# Binder Mutations at the Sigma-70 Region 2 Surface

## The starting design

The target was an RNA polymerase sigma-70 region 2 domain-containing protein from Sphingomonadaceae. Sigma factors help RNA polymerase recognise promoters. The binder was an antibody Fv, a heavy-chain and a light-chain variable domain, with each chain numbered sequentially from its first residue.

Target sequence: MPAQSAQSALPPLPHLPQRLEVTARRFAAMPREDAESAIDLQVAVAIREWRVSDATFWQRVKFRSRMIRTATSHRSSTARKE

Starting design, heavy chain then light chain: VH: QVQLVESGGGVVQPGGSLRLSCAASGFIFSDYDMHWVRQVPGKGLEWVAIILLFLDYKYYADSVQGRFTISRDNSKKTLFLRMNSLRAEDTAVYYCAKQDLDLDSLDYWGQGTLVTVSS VL: DIQMTQSPSTLSASVGDRVTITCRASQGISDYLAWYQQKPGKAPKLLIYKADDLESGVPSRFSGSGSGTEFTLTITSLQPEDFATYYCQQFYRGFTFGQGTKVEIK

Modelled complex:
């Protein structure tokens, strides 16, 4: 199945909210340092403003984007071994 | 088949302490923010505390700030509420509750444990 | 803090009635609102999340609407099992509940 054009080659996890997965794939497509700095700022702003659920959302984006990156890198490495 | 089971309620004197536990099963406990909510018998629901899934962040209602401590043990899939300096107005049924992945509801609740603070 | 005000506090109704409960926020909360049903001696049960999305297993006679500061829960044909207390809760800034609305048999 072809990868989505704006997204990682991995299929979305079942049962994850679509907003989380779409956002994480967007950040996984950025350079990691830039992506995580932007996410960390969003977490800090949410915490300061007592928007606690938003802080959790952004931390989940960070974690999921790391997982997408790792899986994408692993697939690319596997494909080259042919 | 998410299950949440509270325990540790009972009768205690004003100024006393109690520790509530909430045993969780049927979901990946460490992936979710967890809450305590209380209800004075015959009255409405009052949010008490949250512990986030990450960074061990904890937030409390003003009415309990400085007296209550929420904590979690992810390896034991257990949520805790340590209650110190208890007052008569802390008398309530205490529920643990799981926040959903969309972060906009408490989708599963325990059956609650009664705390009575009486002189 | 965001305060949530429910109205009415108590509502008397008959089986088959259309029932509407209102929840008003003291400031805008977007659609970050849930509705719960609670029967005596039981834990609350989630009915509606995100203001208007029905939780799995909840009968379609329940519906939610609203955004911003004003929200409604509607039961289009009240059934005997719907006599209960209903609460709203906001998740935008903090986790405040409304004071509840008791729906009683007339």
């Amino acid at each position: 199945m072809p990868a989505q054009s704006a997204q990682s080659a991995l299929p979305p996890l079942p049962h994850l909210p679509q907003r989380l997965e779409v956002t994480a794939r967007r950040f996984a497509a950025m350079p990691r340092e830039d992506a995580e700095s932007a996410i960390d700022l969003q977490v800090a702003v949410a915490i300061r403003e007592w928007r606690v659920s938003d802080a959790t959302f952004w931390q989940r984006v960070k974690f999921r984007s790391r997982m997408i990156r790792t899986a994408t890198s692993h697939r690319s490495s596997t494909a080259r071994k042919e | 088949q998410v299950q949440l089971v509270e325990s540790g309620g009972g009768v205690v004197q004003p100024g006393g302490s109690l520790r509530l536990s909430c045993a969780a099963s049927g979901f990946i406990f460490s992936d979710y923010d967890m809450h305590w909510v209380r209800q004075v018998p015959g009255k409405g629901l009052e949010w008490v505390a949250i512990i986030l899934l990450f960074l061990d962040y904890k937030y409390y209602a003003d009415s309990v700030q400085g007296r209550f401590t929420i904590s979690r043990d992810n390896s034991k899939k257990t949520l805790f509420l340590r209650m110190n300096s208890l007052r008569a107005e802390d008398t309530a049924v205490y529920y643990c509750a799981k926040q959903d992945l969309d972060l906009d509801s408490l989708d599963y609740w325990g059956q609650g444990t009664l705390v009575t603070v009486s002189s | 803090d965001i305060q949530m005000t429910q109205s009415p506090s108590t509502l008397s109704a008959s089986v088959g009635d259309r029932v509407t409960i209102t929840c008003r926020a003291s400031q805008g909360i977007s659609d970050y609102l849930a509705w719960y049903q609670q029967k005596p001696g039981k834990a609350p049960k989630l009915l509606i999340y995100k203001a208007d999305d029905l939780e799995s297993g909840v009968p379609s006679r329940f519906s939610g609407s609203g955004s911003g500061t004003e929200f409604t829960l509607t039961i289009t044909s009240l059934q005997p099992e719907d006599f209960a207390t209903y609460y709203c809760q906001q998740f935008y800034r903090g986790f405040t509940f409304g004071q509840g609305t008791k729906v009683e048999i007339k």

Every structure was modelled, and each reported effect rests on an interface score from a structure prediction model, not on a measurement.

The starting design sat mainly on target helix residues between V43 and R60, with loop residues H15, P17, W50 and R51 at the edges. In CDR-H2, I50, L52 and Y59 lay against target V52, while F54 covered A55, T56 and Q59. Y57 rested on I47. In CDR-H1, D33 hydrogen-bonded to T56. From the light chain, CDR-L3 supplied R93 beside E49 and W50, G94 in a backbone pairing with W50, and F95 against V52.

## Round 1: heavy-chain L55Q/L101Q

This round put glutamine at two heavy-chain loop positions. L55, in CDR-H2, had no lasting target contact. L101, in CDR-H3, hydrogen-bonded to target R60 through its backbone. L55Q/L101Q in the binder, compared with the best design so far, was predicted to produce looser binding, and the starting design was retained. The model placed neither glutamine reliably, so the contacts do not explain the loss or show which mutation caused it.

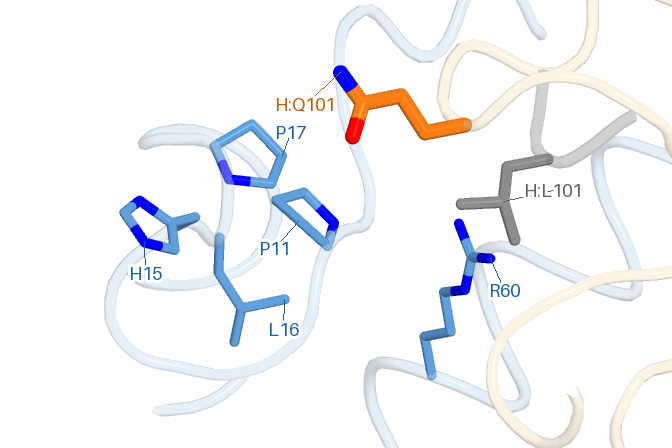
Close-up of heavy-chain L101Q near target P11, H15, L16, P17 and R60, with the old side chain in gray, the new one in orange and the target's residues in blue. The close-ups each come from a single predicted structure, whose polar contacts are dashed; the text goes by what most predictions agree on, which may be fewer bonds.

## Round 2: heavy-chain F54D

F54, in CDR-H2, packed against target A55, T56 and Q59. The mutation replaced its aromatic ring with a short, negatively charged side chain. The predicted binding call for F54D against the target was a loss, and F54 stayed. D54 had no dependable modelled position. A likely reason is that a small charged group cannot replace the ring's broad nonpolar surface.

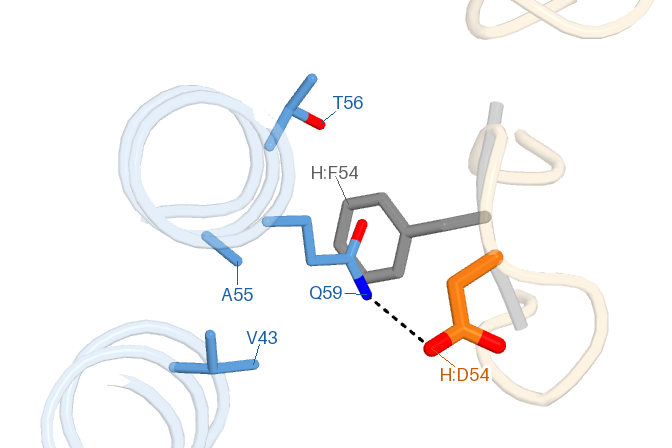
Close-up of heavy-chain F54D with target V43, A55, T56 and Q59.

## Round 3: heavy-chain L55N/Q99E

Asparagine was tried at L55, still without a steady contact, together with glutamate at Q99 in CDR-H3. Q99 hydrogen-bonded to target S53. Engineered into the best design so far, the L55N/Q99E pair was predicted to loosen binding to the target, so neither change was kept. Neither new side chain could be placed with confidence. Q99E added a negative charge, but the paired test cannot say whether that mattered.

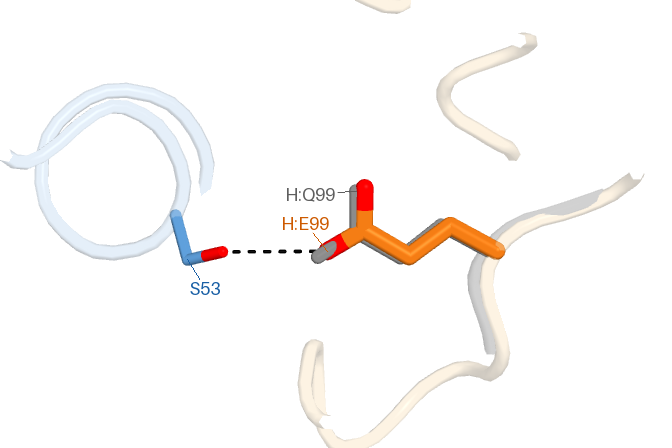
Close-up of heavy-chain Q99E with target S53.

## Round 4: light-chain R93K

R93, in CDR-L3, hydrogen-bonded to the backbone of target E49 and packed on W50. Lysine kept the positive charge in a different side chain. What R93K did, basically, was leave predicted binding as it was, and the best design so far kept R93. K93 still packed on W50 but lost the hydrogen bond to E49. Retaining both the charge and the W50 contact may have been enough to offset that loss.

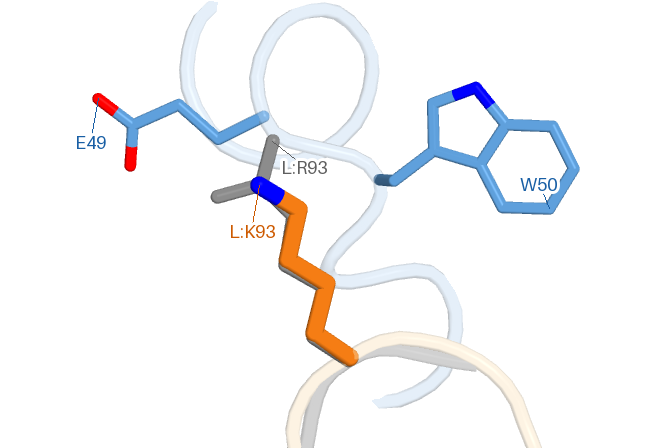
Close-up of light-chain R93K with target E49 and W50.

## Round 5: heavy-chain L101E/light-chain F91Q

L101 was revisited with glutamate, alongside a change at light-chain F91 in CDR-L3. L101 offered its backbone to target R60, and F91 only grazed S53. Checked in silico, L101E/F91Q looked like a wash, and neither mutation was carried forward. E101 kept the backbone bond, and Q91 still grazed S53. Nearby, heavy-chain D102 moved from P17 to L16, L103 also reached L16, and light-chain Y92 gained a hydrogen bond to R51, while Q99 lost its bond to S53. These gains and losses may have balanced.

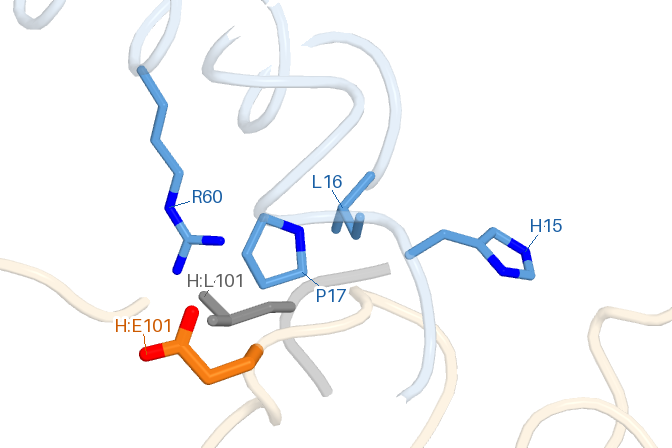
Close-up of heavy-chain L101E with target H15, L16, P17 and R60.

## Round 6: heavy-chain D31T

D31, in CDR-H1, made a backbone hydrogen bond to target R60. Threonine removed its negative charge. Compared with the best design so far, D31T in the binder was predicted to produce equivalent binding, and D31 remained. T31 made the same backbone bond, which plausibly explains the result, since that contact does not come from the side chain.

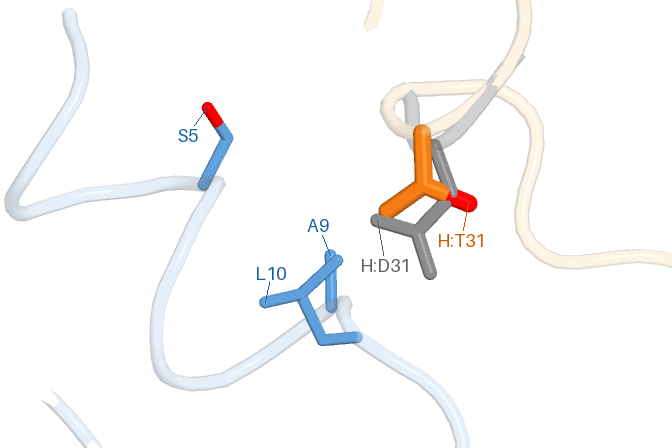
Close-up of heavy-chain D31T, with the old binder laid onto the new pose, near target S5, A9 and L10.

## Round 7: heavy-chain Y32I/light-chain F91W

Two aromatic residues at the edge of the interface changed together. Heavy-chain Y32, in CDR-H1, lightly touched target R60, and light-chain F91 lightly touched S53. The predicted binding call for Y32I/F91W against the target was a loss, leaving the best design so far unchanged. Neither replacement had a trustworthy position. Such slight starting contacts do not account for the result, and the two effects cannot be separated.

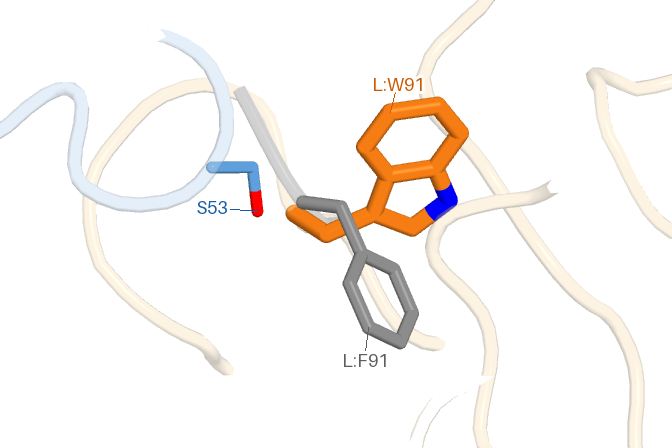
Close-up of light-chain F91W, with the variant laid onto the earlier design's pose, near target S53.

## Round 8: light-chain F95I

F95, in CDR-L3, packed on target V52. Isoleucine kept the position nonpolar but removed the ring. Engineered into the best design so far, the F95I mutation was predicted to loosen binding to the target, and F95 was retained. The model gave no clear placement for I95. The aromatic surface may have suited V52 better than a branched aliphatic side chain.

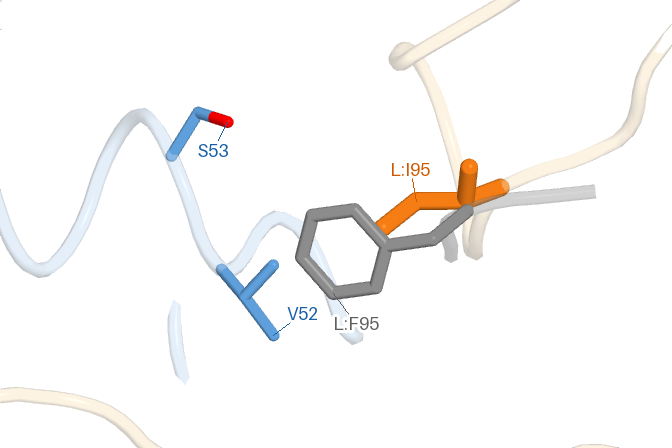
Close-up of light-chain F95I with target V52 and S53.

## Round 9: heavy-chain I50F/light-chain R93M

I50, in CDR-H2, packed on target V52, while light-chain R93 contacted E49 and W50. The pair put a larger ring at 50 and an uncharged side chain at 93. What I50F/R93M did, basically, was reduce predicted binding by a wide margin, and both original residues stayed. Neither new side chain was placed reliably. Extra bulk at 50 and lost charge at 93 are both possible causes, but the pair does not separate them.

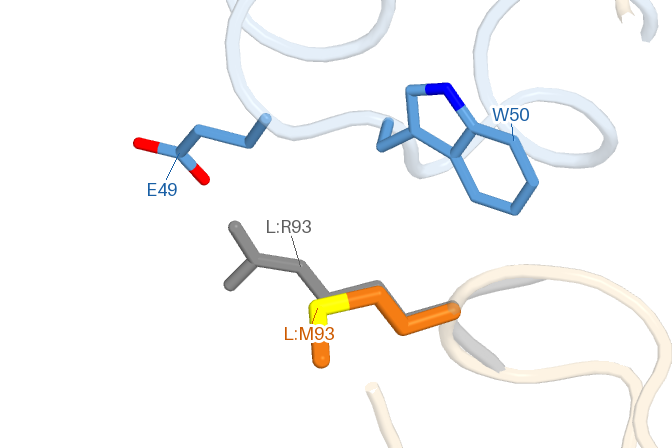
Close-up of light-chain R93M, with the variant laid onto the earlier design's pose, near target E49 and W50.

## Round 10: heavy-chain D33H

D33, in CDR-H1, hydrogen-bonded to target T56 and packed against it. Histidine replaced the acid with a ring. Checked in silico, D33H looked like a binder upgrade, and H33 was carried into the new best design so far. H33 kept the hydrogen bond to T56, but the whole pose shifted. Heavy-chain Y59 gained a hydrogen bond to the backbone of I47, D102 formed a salt bridge with R60, and D104 hydrogen-bonded to S53. I50 lost V52, Q99 lost S53, and light-chain R93 lost W50. The new polar contacts may have outweighed those losses.

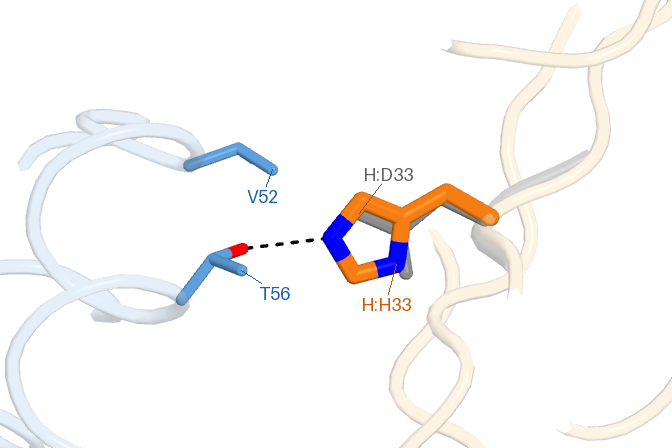
Close-up of heavy-chain D33H, with the old binder laid onto the new pose, near target V52 and T56.

## Round 11: heavy-chain F54H

In the H33 design, F54 packed on target I47, A55, T56 and Q59. This mutation kept a ring but made it smaller and more polar. Compared with the best design so far, F54H in the binder was predicted to produce looser binding, and F54 stayed. H54 made no lasting target contact, though H33 now packed on V52. The likely cost was the nonpolar coverage that phenylalanine had provided.

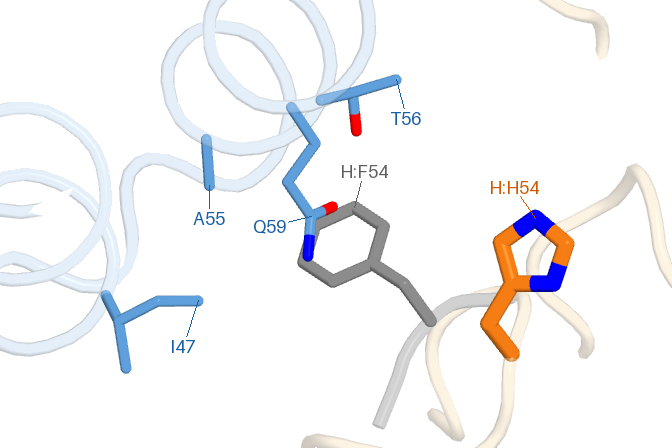
Close-up of heavy-chain F54H with target I47, A55, T56 and Q59.

## Round 12: heavy-chain L52V/Y59W

Both positions lie in CDR-H2. L52 packed on target V52, while Y59 packed on W50 and V52 and hydrogen-bonded to the backbone of I47. The predicted binding call for L52V/Y59W against the target was a loss, so neither was kept. V52 in the binder only brushed Q59. W59 packed on I47, W50 and V52 but lost the hydrogen bond. H33 gained packing on V52, while F54 lost A55 and T56 and light-chain Y92 lost its hydrogen bond to R51. The smaller valine and the missing tyrosine hydroxyl may both have contributed.

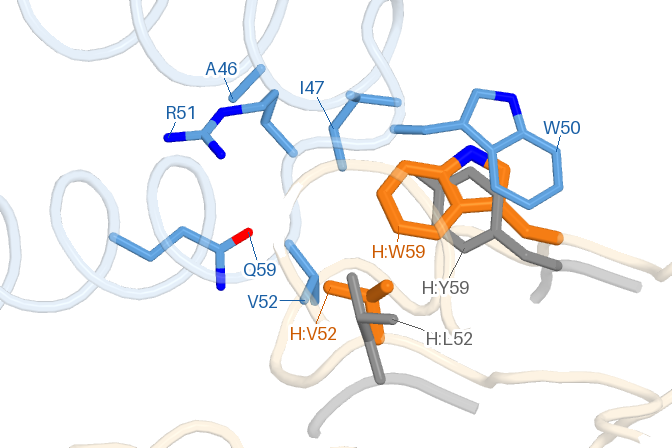
Close-up of heavy-chain Y59W and L52V with target A46, I47, W50, R51, V52 and Q59.

## Round 13: heavy-chain L52G/D104E

L52 still packed on target V52, and D104, in CDR-H3, hydrogen-bonded to S53. Glycine removed the side chain at 52, while glutamate lengthened the acid at 104. Engineered into the best design so far, L52G/D104E was predicted to loosen binding to the target severely, and both original residues remained. Neither replacement had a dependable position. Losing leucine's nonpolar surface is a plausible cause, but the share due to D104E is unknown.

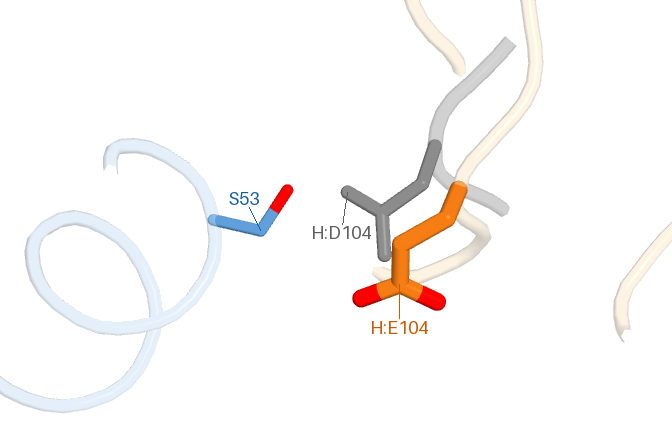
Close-up of heavy-chain D104E with target S53.

## Round 14: heavy-chain Y59I/L103W

Y59 again supplied packing on target W50 and V52 and the bond to the I47 backbone. L103, in CDR-H3, had no steady contact. What Y59I/L103W did, basically, was reduce predicted binding, and the best design so far was unchanged. I59 packed only on W50, while W103 reached L16. I50 gained V52, and L52 gained I47. These nonpolar gains apparently did not make up for the lost tyrosine contacts, though W103 may also have carried a cost.

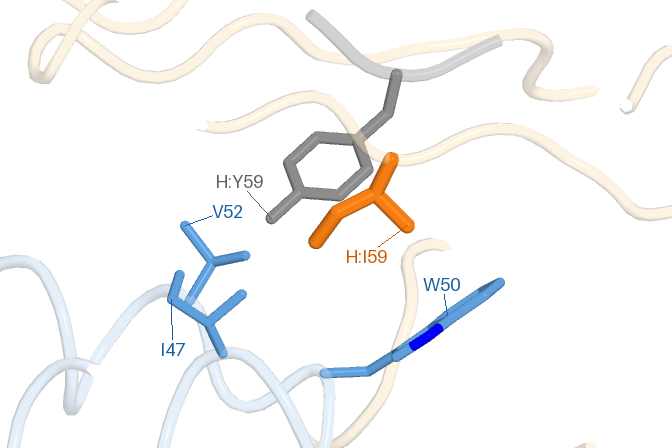
Close-up of heavy-chain Y59I with target I47, W50 and V52.

## Round 15: heavy-chain D104N/light-chain Y92N

D104 hydrogen-bonded to target S53. Light-chain Y92, in CDR-L3, held R51 through a backbone hydrogen bond, a side-chain hydrogen bond and packing. Checked in silico, D104N/Y92N looked like a severe binder downgrade, and neither asparagine was carried forward. Neither was placed with confidence. The pair removed an acid and an aromatic ring at once, and either loss could have contributed.

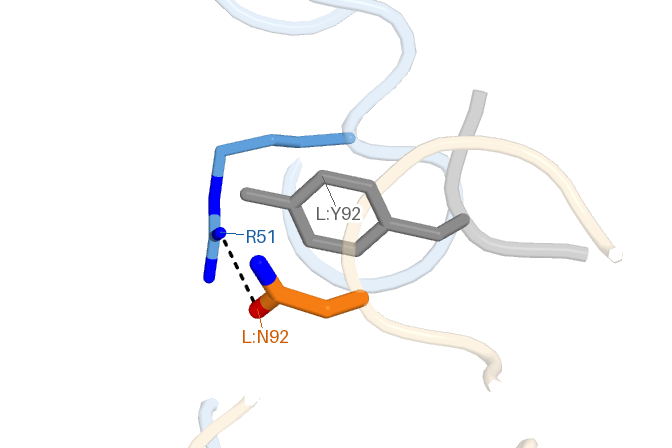
Close-up of light-chain Y92N with target R51.

## Round 16: heavy-chain Y59F/light-chain F95I

Phenylalanine at 59 removed only the tyrosine hydroxyl, while light-chain F95I returned, now in the H33 design. Y59 bonded to the I47 backbone and packed on target W50 and V52, and F95 packed on V52. Compared with the best design so far, Y59F/F95I in the binder was predicted to produce looser binding, and both original residues stayed. F59 packed on I47 and W50 without the hydrogen bond, I95 had no steady contact, and I50 gained V52. The missing hydroxyl and the lost light-chain ring are both plausible causes.

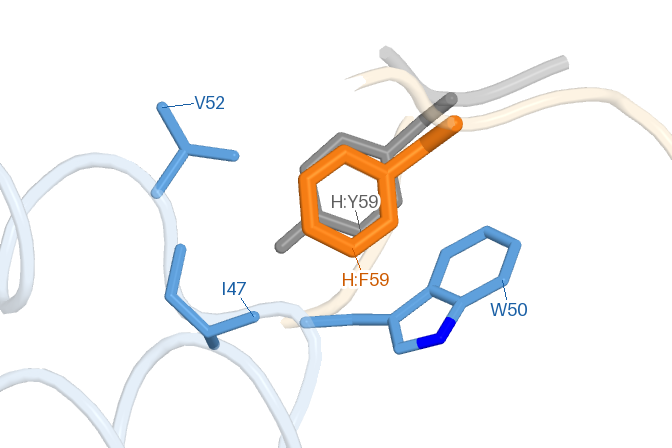
Close-up of heavy-chain Y59F with target I47, W50 and V52.

## Round 17: heavy-chain L53Y/L103K

L53, in CDR-H2, and L103, in CDR-H3, both lacked steady target contacts in the H33 design. The pair introduced an aromatic ring with a hydroxyl at 53 and a positive charge at 103. The predicted binding call for L53Y/L103K against the target was a gain, and both mutations joined H33 in the new best design so far. Y53 made light contact with T56, Q59 and R60, K103 made no steady contact, and L101 gained packing on R60. Y53's added reach may have helped, but the benefit cannot be assigned to either mutation alone.

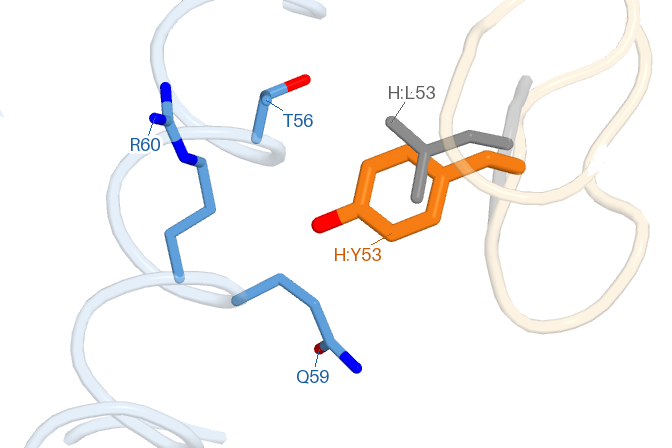
Close-up of heavy-chain L53Y with target T56, Q59 and R60.

## The final design

The overall best design carried three heavy-chain mutations, D33H, L53Y and L103K, and an unchanged light chain. Its predicted binding was far better than the starting design's, with moderate confidence in the modelled interface.

Final design, heavy chain then light chain: VH: QVQLVESGGGVVQPGGSLRLSCAASGFIFSDYHMHWVRQVPGKGLEWVAIILYFLDYKYYADSVQGRFTISRDNSKKTLFLRMNSLRAEDTAVYYCAKQDLDKDSLDYWGQGTLVTVSS VL: DIQMTQSPSTLSASVGDRVTITCRASQGISDYLAWYQQKPGKAPKLLIYKADDLESGVPSRFSGSGSGTEFTLTITSLQPEDFATYYCQQFYRGFTFGQGTKVEIK

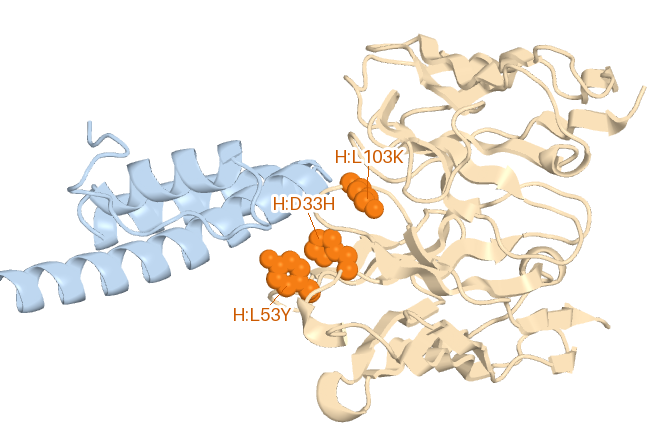
The whole final complex, with the target in pale blue, the binder in pale orange and the side chains that differ from the start as orange spheres.

## What this target wants from a binder

The predictions favor a nonpolar, largely aromatic core over target I47, W50, V52, A55 and T56, surrounded by selected polar contacts. Heavy-chain F54 had the clearest support, since both aspartate and histidine failed there alone. Light-chain F95 also favored its ring, as isoleucine lost alone and again in a pair. At heavy-chain 59, tyrosine combined packing with a hydrogen bond to the I47 backbone. Tryptophan, isoleucine and phenylalanine all lost there, but always with a partner mutation. Heavy-chain L52 seems best kept as a sizeable nonpolar residue, with the same caution about paired tests.

Around that core, histidine was favored over aspartate at heavy-chain 33. Light-chain 93 tolerated lysine in place of arginine, which suggests keeping a positive charge near E49. Methionine there appeared only in a losing pair. Heavy-chain D104 and light-chain Y92 are sensibly preserved for their contacts with S53 and R51, although their losses were never isolated. Heavy-chain D31 accepted threonine, consistent with a contact made through the backbone. Position 101 makes a similar backbone contact, but its results were mixed: glutamate was neutral in one pair and glutamine lost in another.

The predictions advise against shrinking or polarising the aromatic core. Tyrosine at heavy-chain 53 with lysine at 103 is best treated as a favorable combination until each is tested alone.